# Reading a nanobody interface on a HicB antitoxin

The starting design was a 120-residue nanobody with no settled place on its target, a HicB family antitoxin from a type II toxin-antitoxin system of Thermus. Modelling could not say with confidence how the two proteins fitted together. All structures and outcomes here are predictions, with no binding measurements behind them.

Target sequence: MRVLRFDGSQKRRVYETPMGDGWVQEWPTGRCRAWWEGPGGEREDLGDFPSLEEAYEALEEAFIRRVVEAGLDEEEDDPQSLADPF

Starting nanobody: QWQLVESGGGLVQAGGSLRLSCTASGFTVSKNMMGWYRQTAGNEREWVALIPLSGFTAYADSVKGRFTISRDNAKNTVYLQMNSLKPEDTAVYYCTAQDLYLPGGDETYWGQGTPVTVSS

The predicted pose of the binder on its target:
């Protein structure tokens, strides 16, 4: 979902989950800002980025952290982990 | 232009298994965030599983350990393997895609849905 803003930027929801929503805002200059809105309304700012690709990478990292913290990843039946002793 | 076609739904006994498929056309599943949602009559849609670009997988608590999302990039297809099905899993299941690479893109794409009924 996208929202056009007065400054010409567009805001869209990239993640929609029970752990909250991940958002990106993109300006006409190409600058992007990403953040997470938790289910209680708290906001975690992820920063500004020169591209959508970098903003999406930051959102995915935040998503992974929140999934692991909530115990919602696939680890219960961990199929196989690669162990590098060194 | 983008299309998502789900299949694999049907009637199954509790404790059984089903595999849902979602084949994409017009875009590449590995370059998009793909997911599954479900909806029961009279309720809001509910997140089930998500697979972002990296292939990391995440699940709603109600299905974790029983459902597995995966993708087959050669077939441009995303799957939802549903094991140990319960009557409360009865719903219409929707495949979703979010276009992460179109500047100014503004839609989550939804399939038409595939109904799943789990009987006891």

Each mutant was built on the current lead, the best design up to that point, and compared with it. Residues are numbered sequentially along each chain, not by an antibody scheme.

## The CDR2 and CDR3 loops

The first mutation, Ser54His, put an imidazole ring in the nanobody's CDR2 loop, where the serine had no assignable partner. The result was a predicted loss, and the starting design stayed. This mutant could not be placed reliably either, so contacts offer no explanation.

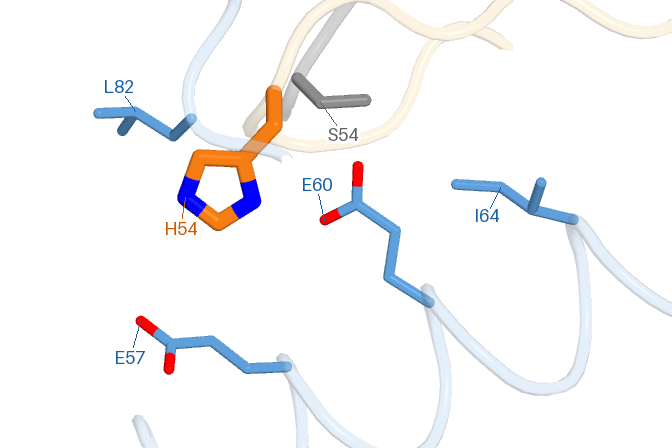
Ser54His, with the old side chain in gray, the new one in orange, and target residues Glu57, Glu60, Ile64 and Leu82 in blue. Here and below, any dashes link polar atoms that lie close in one sampled model; the text goes by what most predictions agree on, which may be fewer bonds.

In CDR3, Leu100Pro replaced a leucine whose contacts were likewise unknown. It brought a large predicted gain and became the current lead. The nanobody now had a defined position, with Pro100 against target Tyr15 and Tyr56 and its backbone hydrogen-bonded to the latter. Proline restricts backbone motion, which may have held the loop in a shape suited to those rings.

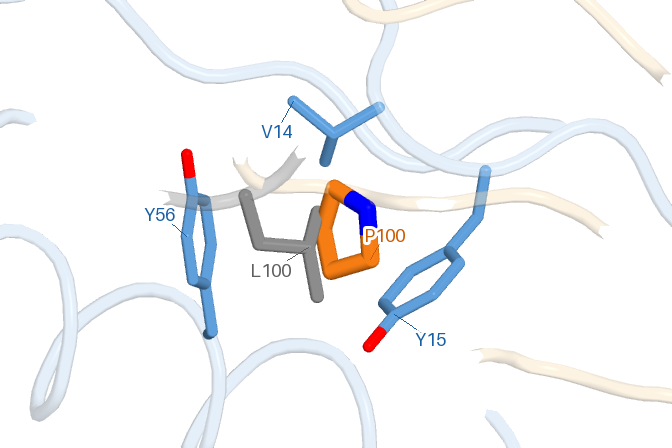
Leu100Pro beside target Val14, Tyr15 and Tyr56.

Pro52His and Gln98Val changed both loops at once. The binder's Pro52 had rested on target Glu60 and Phe63, while Gln98 lay against target Glu16 and hydrogen-bonded to its backbone. A large predicted loss followed, and the complex no longer had a trustworthy arrangement. Valine's side chain cannot make that hydrogen bond, and histidine may fit poorly in the proline's space, so either could have been responsible.

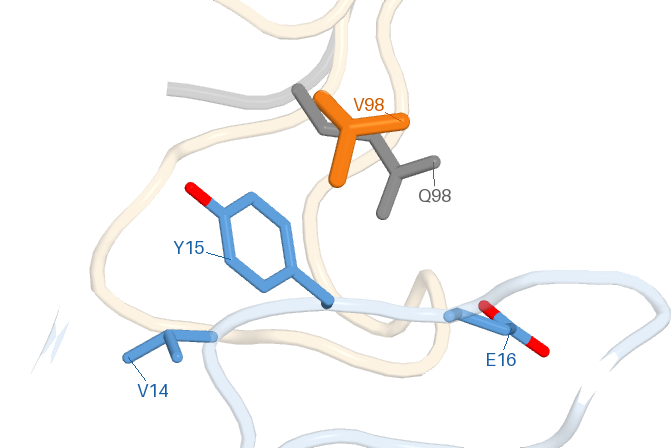
Gln98Val, laid onto the earlier design's pose, with target Val14, Tyr15 and Glu16.

Ala58Val enlarged a CDR2 residue that touched target Val67. For just two added methyl groups, the predicted loss was large. The mutant could not be positioned with confidence, perhaps because a branched side chain sits less comfortably than alanine against the target helix.

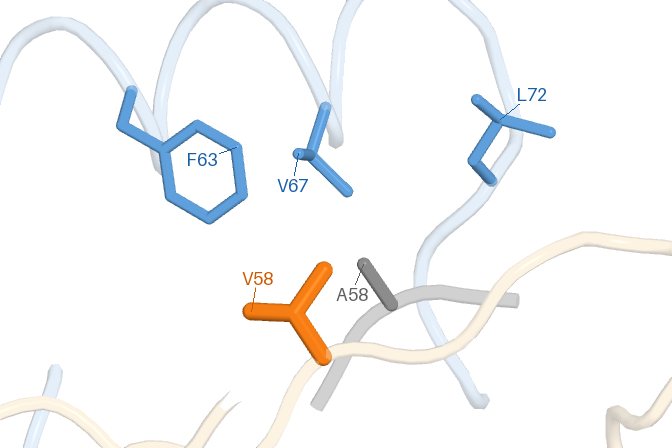
Ala58Val near target Phe63, Val67 and Leu72.

## Along the target's strand and helix

Gly104Asp and Asp106Leu came together in CDR3. Gly104 had shared a backbone hydrogen bond with target Met1, and Asp106 had touched target Met1 and Arg13, hydrogen-bonding to the backbone of each. The pair gave a predicted gain and was carried forward.

Leu106 kept the backbone bond to target Arg13 and lay along the strand from Arg13 to Glu16. Asp104 had no consistent partner, and the binder's Leu53 lost a backbone hydrogen bond to target Glu60. Nonpolar packing along the strand is a plausible source of the gain, though neither mutation was tried alone.

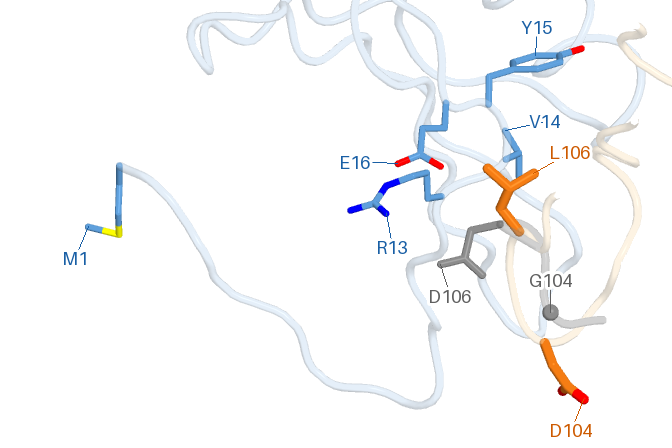
Asp106Leu and Gly104Asp with target Met1 and Arg13 through Glu16.

The next mutant combined Ser54Gln and Phe56Met in CDR2. Ser54 had hydrogen-bonded to target Glu60 through both backbone and side chain, and Phe56 had covered target Ile64, Val67, Val68 and Asp73. Together they produced a large predicted loss. Gln54 kept only the backbone bond and Met56 no longer reached Val67, although the binder's Leu53 regained its bond to Glu60. The helix may prefer a short hydroxyl at the first position, a broad nonpolar ring at the second, or both.

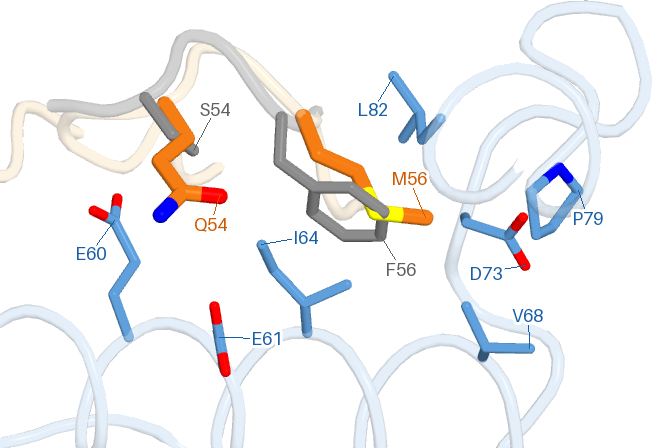
Phe56Met and Ser54Gln among target residues including Glu60, Ile64, Val68 and Asp73.

Back in CDR3, Pro103Gln altered a proline that only grazed target Gln10 and Arg12, while Leu106Tyr replaced the leucine lying along the strand. This was a predicted loss. Tyr106 retained the backbone bond to target Arg13 and added a hydrogen bond to Glu16, but gave up Val14 and Tyr15. Gln103 merely brushed target Arg2 and Arg12. The new polar contact may not have repaid the lost packing, or removing proline may have loosened the loop.

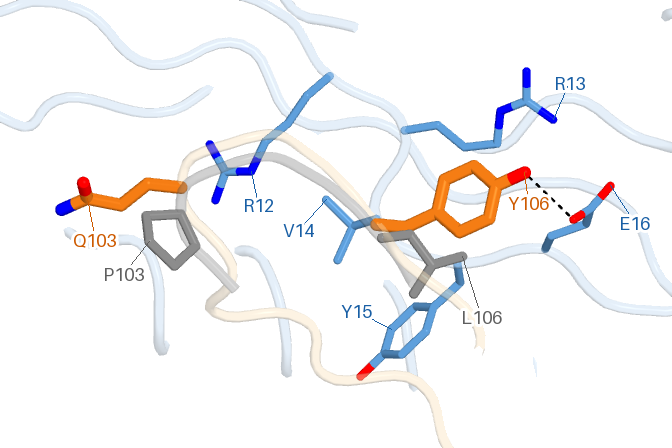
Leu106Tyr and Pro103Gln with target Arg12 through Glu16.

## Around the target's Tyr56

Pro100Trp and Gly105Glu made up the next mutant. In the current lead, Pro100 touched target Tyr15 and bonded through its backbone to target Tyr56, while Gly105 skimmed target Arg12 and Arg13. A predicted gain made this the new lead.

Trp100 spread across target Val14, Leu52, Glu53, Tyr56 and Phe86, whereas Glu105 found no lasting contact. Nearby, the binder's Leu53 picked up target Tyr56 and the backbone bond to Glu60, and its Tyr101 shifted from target Tyr56 to Leu52. The binder's Met33 lost touch with target Thr17, and Leu106 lost its backbone bond to Arg13. The large indole probably helped by bridging strand and helix, but its effect cannot be separated from that of Glu105.

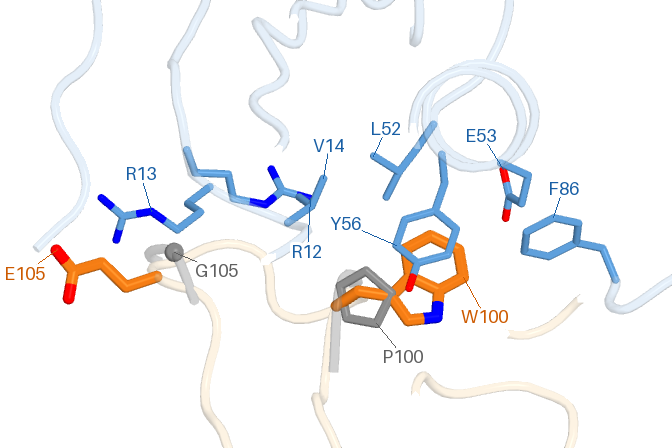
Pro100Trp and Gly105Glu with target Arg12, Arg13, Val14, Leu52, Glu53, Tyr56 and Phe86.

Leu53Arg placed a positive charge where the binder's leucine met target Tyr56 and Phe86. Predicted binding was essentially unchanged, and the lead kept leucine. Arg53 formed salt bridges with target Glu53 and Glu57 and held on to Tyr56 and the Glu60 backbone-donated bond, but left Phe86. The binder's Trp100 and Tyr101 also lost their contacts with target Glu53, so the new charge pairs seem only to have offset what they displaced.

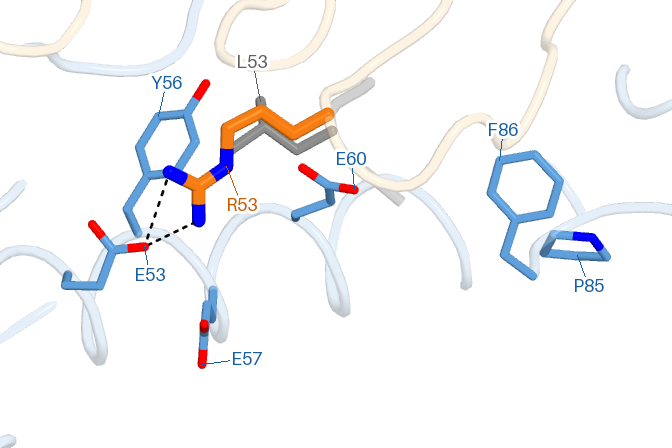
Leu53Arg with target Glu53, Tyr56, Glu57, Glu60, Pro85 and Phe86.

## CDR1, CDR2 and the target's acidic loop

Met33Glu in CDR1 was paired with Thr57Leu in CDR2. Met33 had leaned on target Tyr15, and Thr57 had sat at the fringe of target Leu72, Asp73, Glu74 and Asp77. The mutant suffered a large predicted loss and had no reliable docking position. Burying a charge beside an aromatic ring could be costly, as could putting leucine next to an acidic loop, and the pairing leaves both possibilities open.

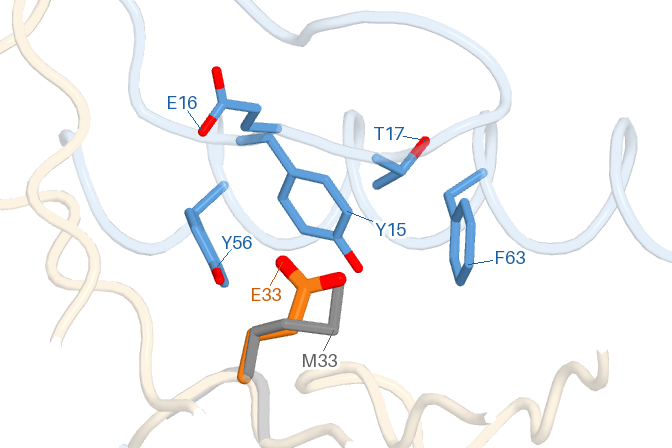
Met33Glu, laid onto the earlier design's pose, with target Tyr15, Glu16, Thr17, Tyr56 and Phe63.

Gly55Arg added a long, charged side chain to a CDR2 position that made only glancing contact with target Ser81. The predicted loss was large, leaving the nanobody's placement uncertain. Glycine can adopt backbone angles that strain other residues, and this loop may depend on that freedom.

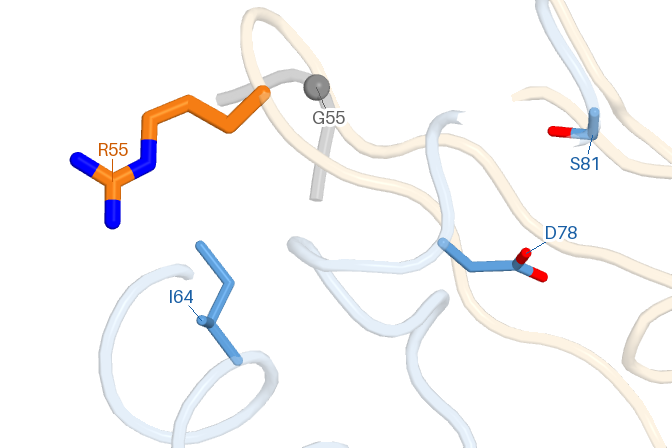
Gly55Arg near target Ile64, Asp78 and Ser81.

Leu53Arg and Ala58Val then returned in combination. The binder's Leu53 had contacted target Tyr56 and Phe86, and Ala58 now nestled against target Phe63 and Val67. The outcome was a large predicted loss. Arg53 formed a salt bridge with target Glu53 and Val58 kept alanine's partners, but the binder's Tyr101 lost its hold on target Leu52 and Glu53. Because Leu53Arg alone had been neutral, valine is the likelier cause, possibly because its bulk nudged the interface out of alignment.

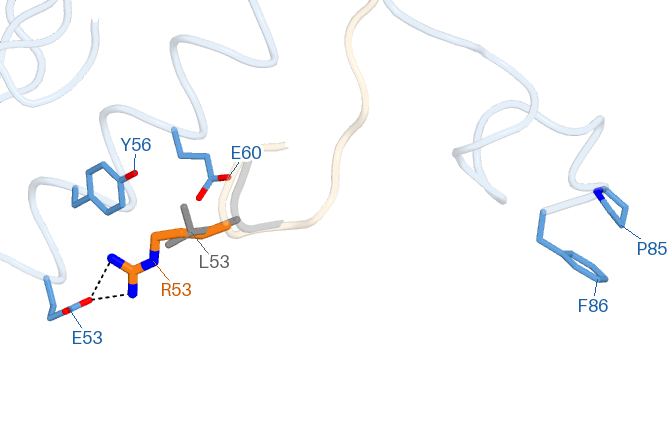
Leu53Arg with target Glu53, Tyr56, Glu60, Pro85 and Phe86.

Gly55Lys put a different positive residue in place of the glycine near target Ser81. It too gave a large predicted loss. Lys55 made no persistent contact, although the binder's Met33 regained target Thr17. The contacts explain little here, but the result fits a backbone preference for glycine.

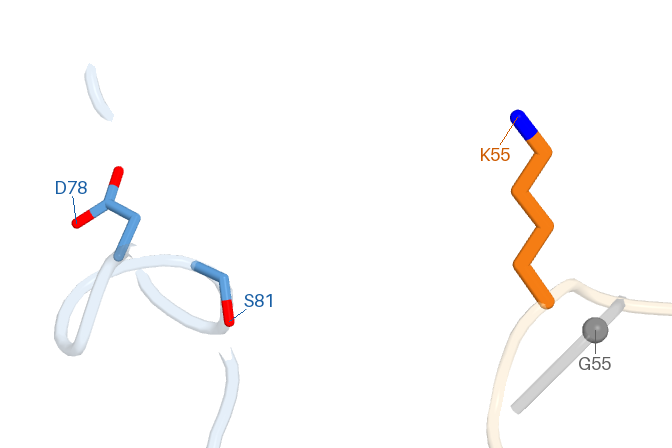
Gly55Lys beside target Asp78 and Ser81.

Leu50Val shortened a CDR2 side chain that reached target Thr17 and Phe63. Removing that one carbon led to a large predicted loss, with no dependable model of the complex. Valine is also nonpolar, so leucine's reach and shape probably mattered.

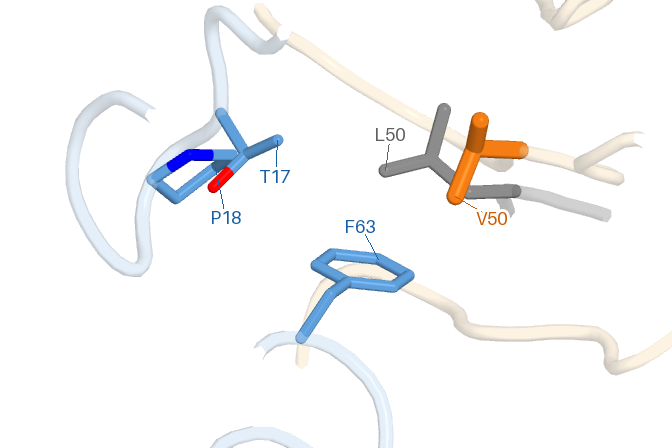
Leu50Val with target Thr17, Pro18 and Phe63.

Gly55Arg appeared again, this time with Thr57Ser. Both original residues had only light contacts, Gly55 with target Ser81 and Thr57 with the acidic loop. Compared with the lead, this was a large predicted loss. Arg55 found no stable partner, and Ser57 still grazed target Leu72, Asp73 and Glu74. Elsewhere, the binder's Met33 gained target Thr17 and Tyr101 lost target Leu52. Replacing glycine could account for the result, as it had sufficed alone, so serine's effect remains unclear.

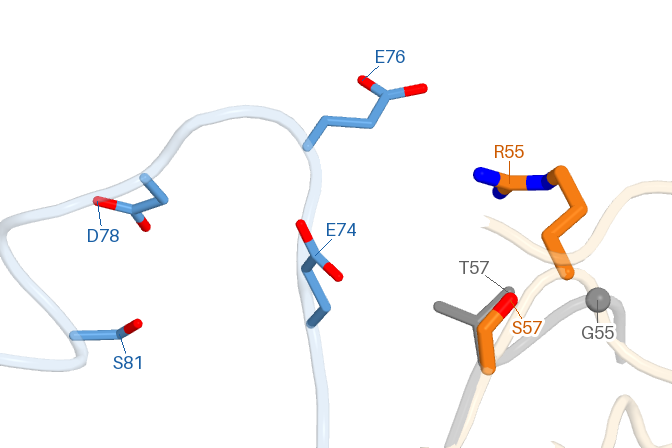
Thr57Ser and Gly55Arg with target Glu74, Glu76, Asp78 and Ser81.

Lys31Asn in CDR1 accompanied Phe56Tyr in CDR2. Lys31 had brushed target Pro85 and Phe86, while Phe56 lay over target Ile64, Val67, Val68 and Asp73. The prediction showed a large loss. Asn31 had no regular contact, and the binder's Tyr56 gained a hydrogen bond to target Asp73 but lost Val67. The binder's Ala58, Trp100 and Tyr101 also parted from target Phe63, Glu53 and Leu52, respectively. Accommodating the hydroxyl may have shifted the ring, though removing a lysine near an acidic target could also have hurt.

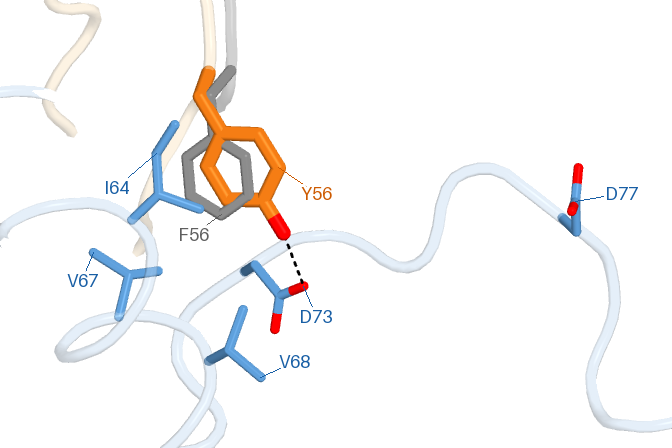
Phe56Tyr with target Ile64, Val67, Val68, Asp73 and Asp77.

## The whole interface

The best design overall was the lead that emerged from Pro100Trp and Gly105Glu. It differed from the start by Leu100Trp, Gly104Asp, Gly105Glu and Asp106Leu, all in CDR3, and combined a large predicted gain with a confidently modelled interface.

Final nanobody: QWQLVESGGGLVQAGGSLRLSCTASGFTVSKNMMGWYRQTAGNEREWVALIPLSGFTAYADSVKGRFTISRDNAKNTVYLQMNSLKPEDTAVYYCTAQDWYLPDELETYWGQGTPVTVSS

In the final model, the binder's Asp104 formed a salt bridge with target Arg2, while the backbones of Leu102 and Pro103 hydrogen-bonded to the target's N-terminal region. The binder's Trp47, Tyr59, Lys64 and Gly65 engaged the target loop around Gly71, Leu72 and Glu74.

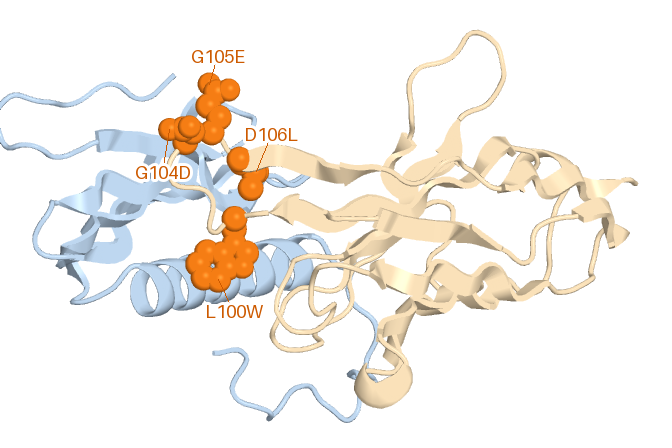
The final complex, with the target in pale blue, the binder in pale orange, and side chains that differ from the start as orange spheres.

## What this target wants from a binder

The predictions favor well-fitted nonpolar contact across the target's strand and helix. In CDR3, that meant tryptophan at 100 spanning both and leucine at 106 along the strand, although each arrived with an acidic companion mutation. In CDR2, they favor leucine's reach at 50, glycine at 55 and a small alanine at 58, while position 53 accepted either leucine or arginine.

Paired mutations give less certain support for keeping the binder's Met33, Pro52 and Phe56 for packing, and Ser54 and Gln98 for hydrogen bonds to target Glu60 and Glu16. The predictions argue against long positive side chains at 55, valine at 50 or 58, and trading existing packing for a polar contact. Mutants that made that trade at best broke even in predicted binding.